Biochemist: A methionine sits amid the helical part of this site on methylated-DNA--[protein]-cysteine S-methyltransferase from Simkania, a DNA repair enzyme.

The target sequence: MIEQNDSTNLLLDASLEASSPSFGVSFYLEGNTISRITLFDSPSFYCNIYGKSPLKTQILNWIQTYLKKQEPPPLPLDLSHLSTFTRKGLLAIQKIPFGSTASYQEVARKVGDPKAARAIGNVCNRNPFPLVIPCHRVISANQSIGGFGYSLELKMNLLAFENKIPTSPEEIPEK

The starting minibinder: SELEAHMAQFEKIKEMLKTRDLPEIIDIVILDYLEGIEENMPEFPQEELNEVMEVVREKIKKKRQ

A model of the two together, with the target as the first chain:
Amino acid sequence: MIEQNDSTNLLLDASLEASSPSFGVSFYLEGNTISRITLFDSPSFYCNIYGKSPLKTQILNWIQTYLKKQEPPPLPLDLSHLSTFTRKGLLAIQKIPFGSTASYQEVARKVGDPKAARAIGNVCNRNPFPLVIPCHRVISANQSIGGFGYSLELKMNLLAFENKIPTSPEEIPEK
Amino acid sequence: SELEAHMAQFEKIKEMLKTRDLPEIIDIVILDYLEGIEENMPEFPQEELNEVMEVVREKIKKKRQ
């Protein structure tokens, strides 16, 4: 279900939901950019869009493309208030393709600081644009702290969906 | 509290590992979470945490054969 709270509410087409992941996402819009995204636990896919919506069609297209398990086109994100290191980290994470993962060390190496794996963990934990900048695709290669800023269930649901695995505990085969 | 929330999540993880045939990517995500608890939450019961982490490590090792 997709819901818009600036002037109209939209419901996600139930037929598109057939294999959709179990999580919720909220987009916060300011002018012609996305100022923040948040995730939340939800038993079915749910999307909120807050603010004026010159981007509404782009976000809906992004969502539909993602739910079809395809690589969506980029969305305009407001990165203007982030430190140089954080911005570099998020941009490196943004390049991790749908269905792939990368380690914190690999991301640190891509930003030009191979010793910064723990700092990349902090970038992931504080990511203001989860899902669109796919910090859930960053996983441990050694014993670093979990950098994902949301529940373990959200991370599992996103990764299972992106790797064509059942997206809820009831859908995971029982032994 | 934060500890109570993680203890509840830990119990859910133990149940999933006992009752579900989890794919490797999910085992990896579980291990990443538990290692984070080990490093950053010393008040979490460490002996039980380490036991479950070893179970998950063995599952991952087995699936990579």

Structural biologist: Every structure and binding outcome here is a computer prediction, not a measurement. Residues numbered above 100 are the target's, including that methionine, Met156; the rest are the binder's.

Biochemist: What do Lys12Arg, Asp21Tyr and Glu39Pro do?

Structural biologist: Lys12 in helix 1 and Glu39 in helix 2 form salt bridges with Glu153 and Arg118, while loop residue Asp21 grazes the target's tail. The mutant is a large predicted loss, with no reliable pose. Proline may disrupt the helix.

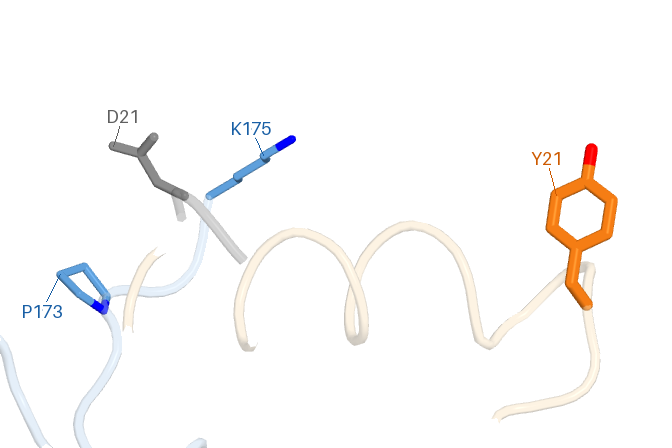
Asp21Tyr overlaid on the earlier pose near Pro173 and Lys175, with the old side chain gray, the new orange and target residues blue. Only one of the repeated predictions is pictured each time, with dashes for its possible hydrogen bonds; the description keeps to bonds found in a majority of the models.

Biochemist: And Ile25Met with Glu39Lys?

Structural biologist: Ile25, in helix 2, rests on Leu159, and Glu39 pairs with Arg118. This brings a large predicted gain and becomes the current lead. The binder shifts: Met25 meets Asn163, Gln9 hydrogen-bonds to Glu153, and Asp32 trades its Lys155 salt bridge for a hydrogen bond to Ser140. Those bonds may outweigh placing Lys39 near the positive Arg118, but neither edit can be credited alone.

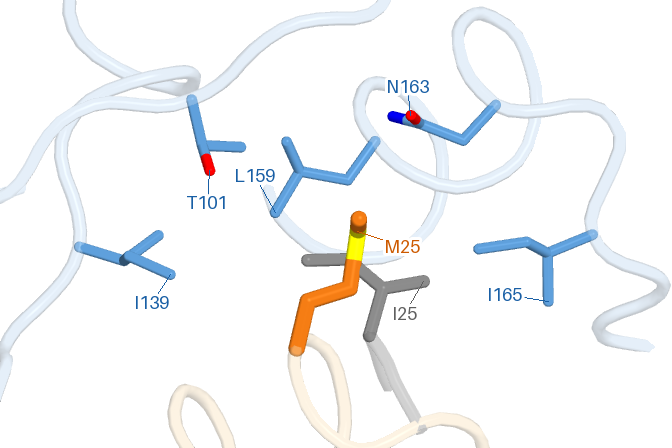
Ile25Met near Leu159 and Asn163.

Biochemist: What about Ile26Glu, Asp27Leu and Gln46Arg?

Structural biologist: Ile26 lies against Met156; Asp27 and helix 3's Gln46 have no lasting partners. Together they are predicted to be very harmful. No clear pose emerges to show why.

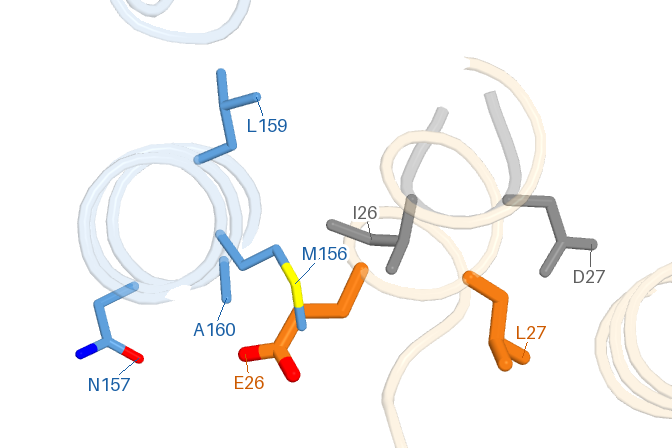
Ile26Glu and Asp27Leu near Met156 and Ala160.

Biochemist: Met25Ile, Ile26Glu and Glu35Asp?

Structural biologist: The old residues touch Asn163, Met156 and Ser144, respectively. The predicted loss is large and the placement uncertain. Three helix 2 contacts change at once, obscuring the cause.

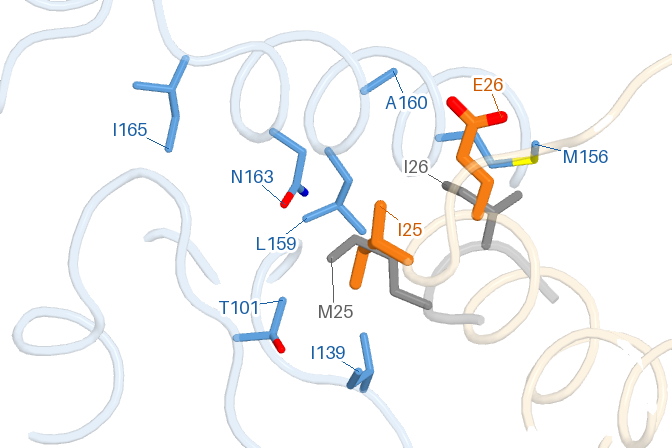
Met25Ile and Ile26Glu near Met156, Leu159 and Asn163.

Biochemist: How about Asp21Asn with Met25Ile?

Structural biologist: Asp21 now has no regular partner, and Met25 sits on Asn163. A steep predicted loss follows. Ile25 meets Thr101 and Leu159, and Lys12 pairs with Glu153, but Gln9 loses its hydrogen bond and Asp32 its bond to the Ile145 backbone. Those losses may matter more.

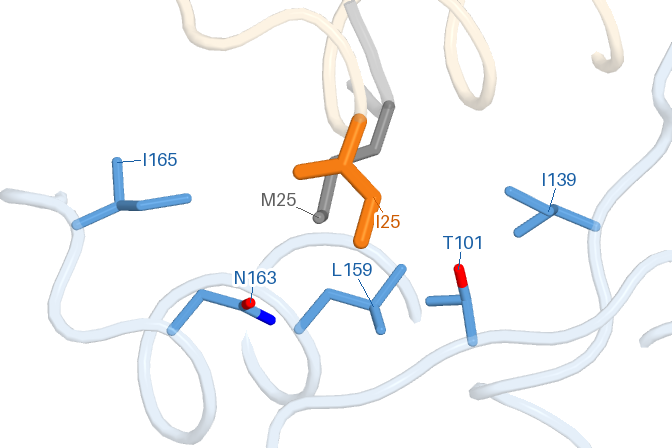
Met25Ile near Thr101 and Leu159.

Biochemist: And Pro23Ile with Met25Ile?

Structural biologist: Pro23, in the loop before helix 2, touches Ile165, and Met25 touches Asn163. The pair is predicted to be very harmful. Both isoleucines reach Asn163, but Asp32 loses its bond to the Gly146 backbone and Glu35 leaves Ser144, suggesting a looser hold farther along the helix.

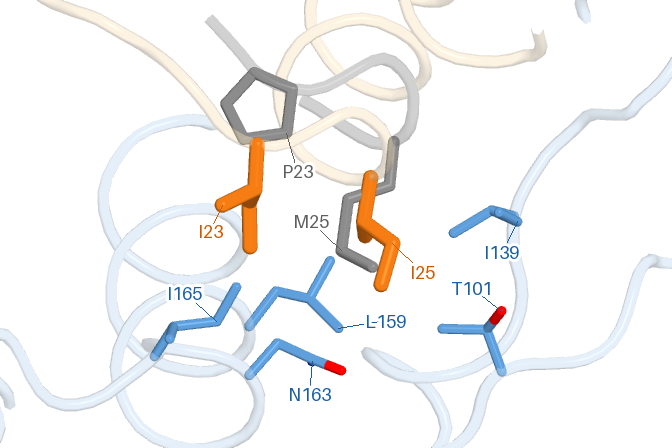
Met25Ile and Pro23Ile near Asn163 and Ile165.

Biochemist: What of Lys12Trp, Glu35Gln and Lys39Glu?

Structural biologist: Lys12 brushes Glu153, Glu35 contacts Ser144, and Lys39 is near Arg118. The result is a large predicted loss. Trp12 covers Glu153 and Met156, perhaps displacing Gln9, whose hydrogen bond disappears. Gln35 stays on Ser144, and Glu39 forms no salt bridge.

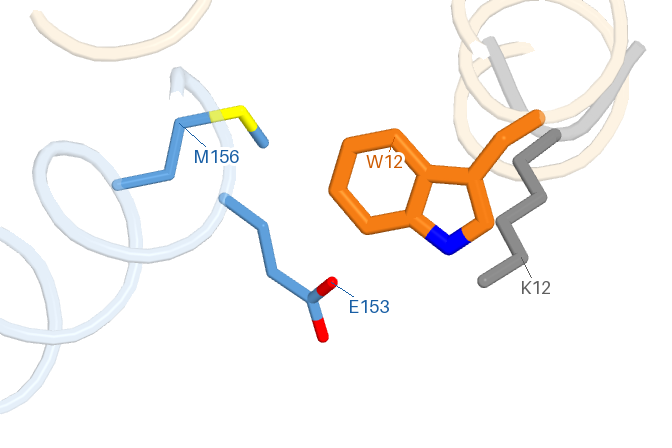
Lys12Trp near Glu153 and Met156.

Biochemist: Met25Ile with Gln46Arg?

Structural biologist: Met25 contacts Asn163, while Gln46 has no stable contact. The predicted loss is substantial. Arg46 finds no partner, Ile25 moves to Thr101, and the Gln9–Glu153 and Asp32–Ile145 bonds go. In this setting, branched isoleucine may seat the helix less well than flexible methionine.

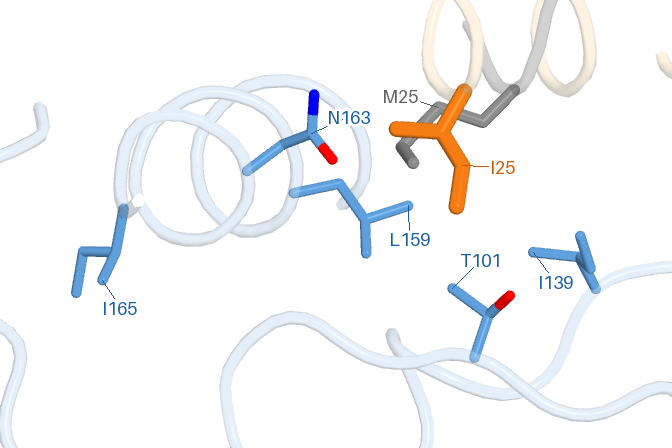
Met25Ile near Thr101 and Asn163.

Biochemist: What happens with Met16Glu and Glu35Gln?

Structural biologist: Met16, in helix 1, leans on Met156, and Glu35 on Ser144. These edits are predicted to be highly harmful, leaving no dependable pose. Glu16 plausibly spoils a nonpolar contact and brings negative charge near Glu153.

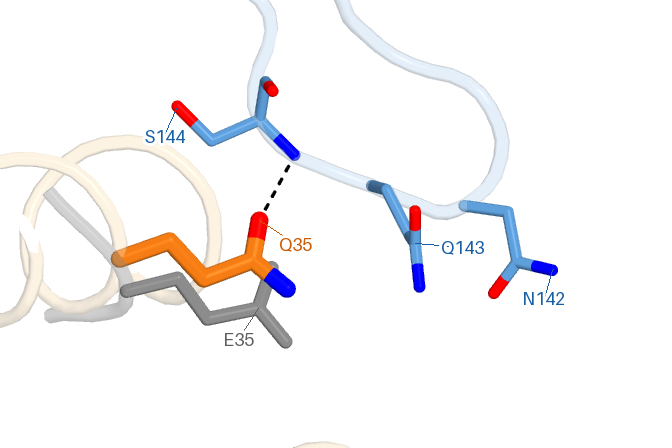
Glu35Gln near Gln143 and Ser144.

Biochemist: Pro23Thr and Tyr33Arg?

Structural biologist: Pro23 touches Ile165, and helix 2's Tyr33 covers Leu152. The mutant suffers a large predicted loss and has no settled position. Charged arginine may cover leucine less well than an aromatic ring does.

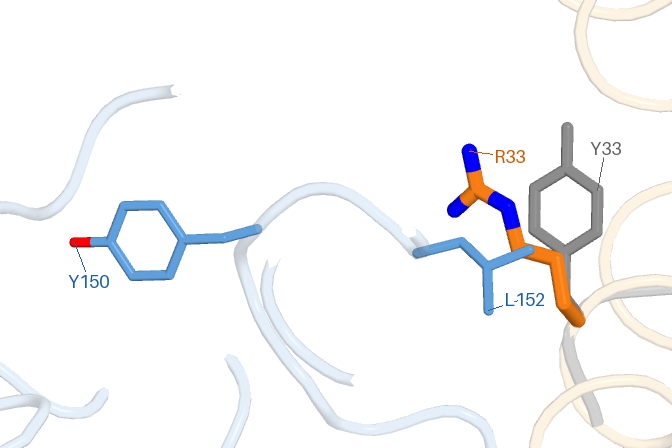
Tyr33Arg overlaid on the earlier pose near Tyr150 and Leu152.

Biochemist: And Val29Leu with Asp32Asn?

Structural biologist: In helix 2, Val29 fits against Ile139 and Lys155, while Asp32 hydrogen-bonds to Ser140, Ser144 and the backbone of Ile145 and Gly146. The predicted loss is severe, with no convincing pose. Leucine may crowd the interface, and asparagine replaces one hydrogen-bond acceptor with a donor.

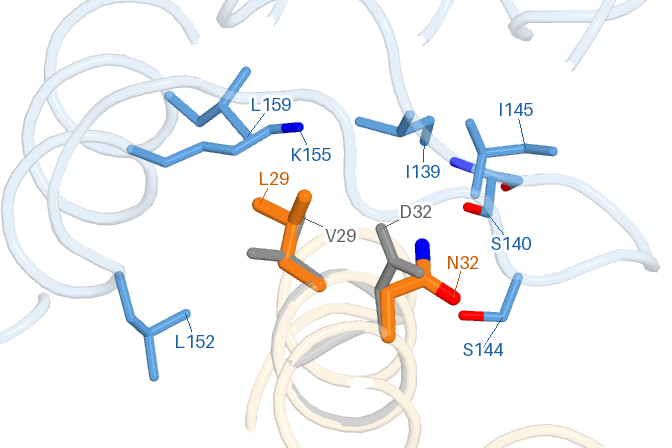
Asp32Asn and Val29Leu overlaid on the earlier pose near Ile139, Ser140 and Lys155.

Biochemist: What about Ile13Met and Met16Leu?

Structural biologist: These helix 1 residues contact Leu152 and Met156, respectively. The swaps are predicted to be very harmful, and the docking is unresolved. Both remain hydrophobic, so shape probably matters.

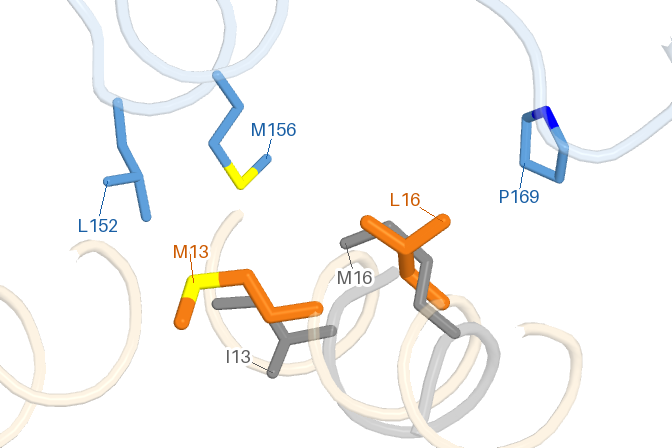
Met16Leu and Ile13Met near Leu152 and Met156.

Biochemist: Arg20Ser, Asp32Asn and Tyr33Met?

Structural biologist: Loop residue Arg20 skims Thr167, Asp32 bonds to the Ser140 loop, and Tyr33 rests on Leu152. They give a large predicted loss without a trustworthy pose. Altering the carboxylate and the ring together may weaken neighbouring anchors.

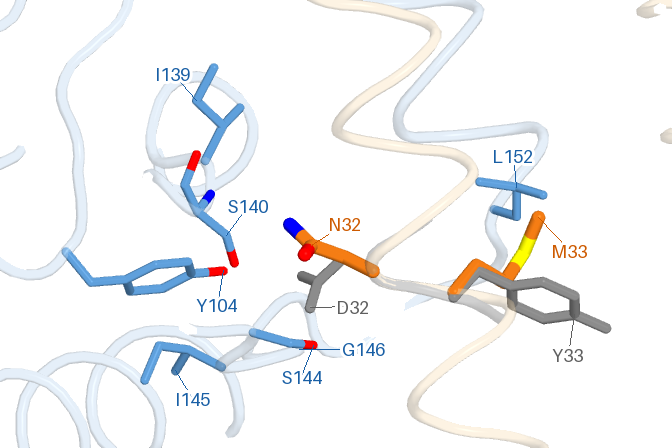
Asp32Asn and Tyr33Met overlaid on the earlier pose near Ser140 and Leu152.

Biochemist: How do Pro23Ile, Met25Ile and Ile26Glu fare?

Structural biologist: The old residues contact Ile165, Asn163 and Met156, respectively. This is a predicted gain, and it becomes the current lead. The binder shifts, putting Ile23 on Ala160, Ile25 on Leu159 and Asn163, and Glu26 on Met156 and Ala160. Val29 regains Met156, though Asp32 gives up hydrogen bonds. The same isoleucines without Glu26 are a predicted loss, so it helps in this setting. Its methylenes may pack while its charge stays exposed. Since other Glu26 mutants fare poorly, the edits seem interdependent.

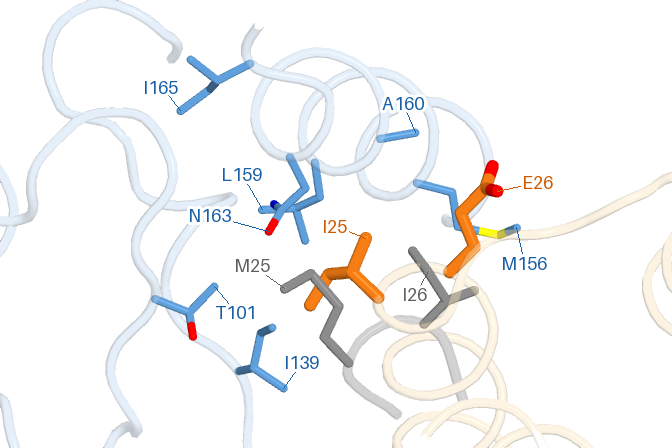
Met25Ile and Ile26Glu near Met156, Leu159, Ala160 and Asn163.

Biochemist: And Lys12His, Met16Lys and Glu26Met?

Structural biologist: Lys12 grazes Glu153, Met16 touches Glu153 and Met156, and Glu26 lies on Met156 and Ala160. The set is predicted to be strongly harmful. His12 hydrogen-bonds to Glu153, Lys16 forms a salt bridge with it, and Met26 keeps both contacts. However, Gln9 loses its bond, Ile23 leaves Ala160 and Val29 leaves Met156, so the new polar pairs apparently don't compensate.

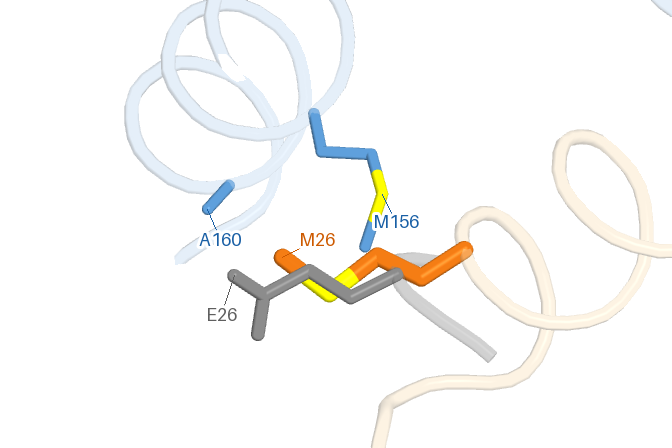
Glu26Met near Met156 and Ala160.

Biochemist: Glu26Tyr with Asp32Gln?

Structural biologist: Glu26 contacts Met156 and Ala160, and Asp32 now bonds to the Ser140 backbone. A large predicted loss results, with no firm placement. Either larger side chain could be a poor fit.

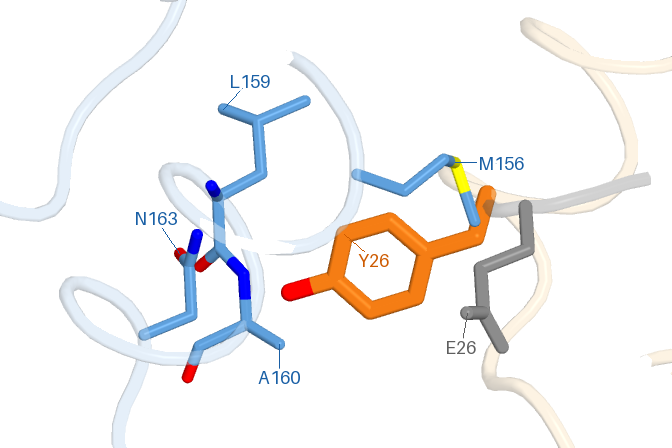
Glu26Tyr near Met156 and Ala160.

Biochemist: What about Gln9Asn, Ile25Leu and Asp32Leu?

Structural biologist: Gln9 touches Leu152 and bonds to Glu153, Ile25 meets Leu159 and Asn163, and Asp32 holds Ser140. The predicted loss is large, and the pose doubtful. Asparagine may fall short of Glu153, and leucine's side chain cannot hydrogen-bond.

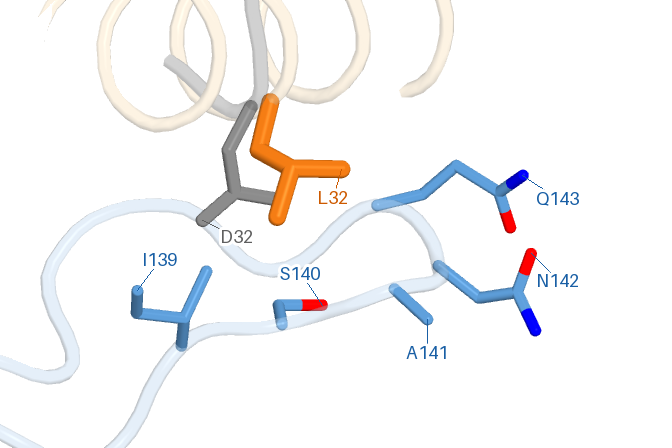
Asp32Leu overlaid on the earlier pose near Ile139 and Ser140.

Biochemist: And Glu26Trp, Gly36Thr and Lys39Ala?

Structural biologist: Glu26 sits on Met156 and Ala160, Gly36 has no consistent partner, and Lys39 touches Gln143. This mutant is predicted to be very harmful, with no credible pose. Tryptophan may be too bulky, and alanine probably cannot reach Gln143.

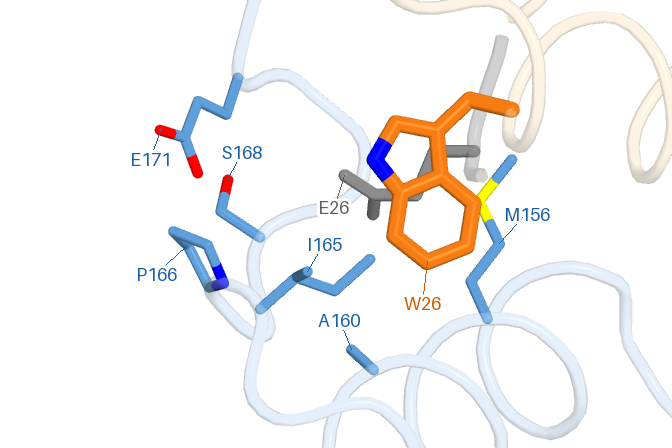
Glu26Trp near Met156 and Ala160.

Biochemist: Which design is best overall?

Structural biologist: The one carrying Pro23Ile, Ile26Glu and Glu39Lys, with Ile25 restored. It is a large predicted gain over the start, with a confidently modelled interface.

Its sequence: SELEAHMAQFEKIKEMLKTRDLIEIEDIVILDYLEGIEKNMPEFPQEELNEVMEVVREKIKKKRQ

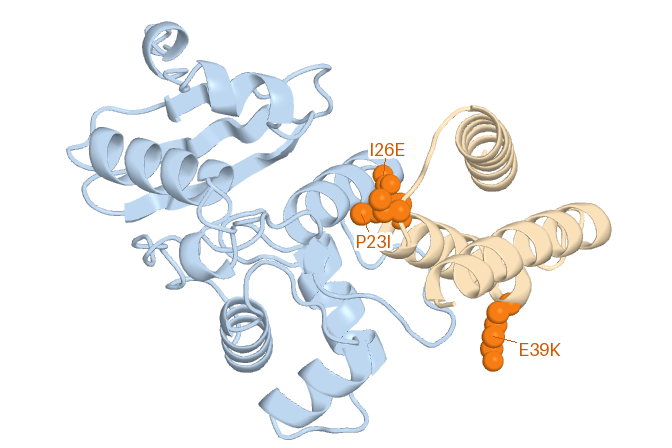
The final complex, with the target pale blue, the binder pale orange and side chains that differ from the start as orange spheres.

Biochemist: So what does this target want?

Structural biologist: The predictions favor close nonpolar packing along its helix: binder Ile13 and Tyr33 on Leu152, and Met16, Val29 and Ile30 around Met156. Toward Leu159, Ala160 and Asn163, they favor Ile23, Ile25 and Glu26 as a set. Polar contacts flank this patch, with Gln9 bonding to Glu153, Asp32 bonding to the Ser140 backbone, and Lys39 lying against Gln143.

They disfavor replacing Asp32 or Tyr33, charging position 16, putting aromatic rings at 26, and adding Glu153 contacts at Gln9's expense. Those warnings come from combined edits, so each individual cause remains an inference.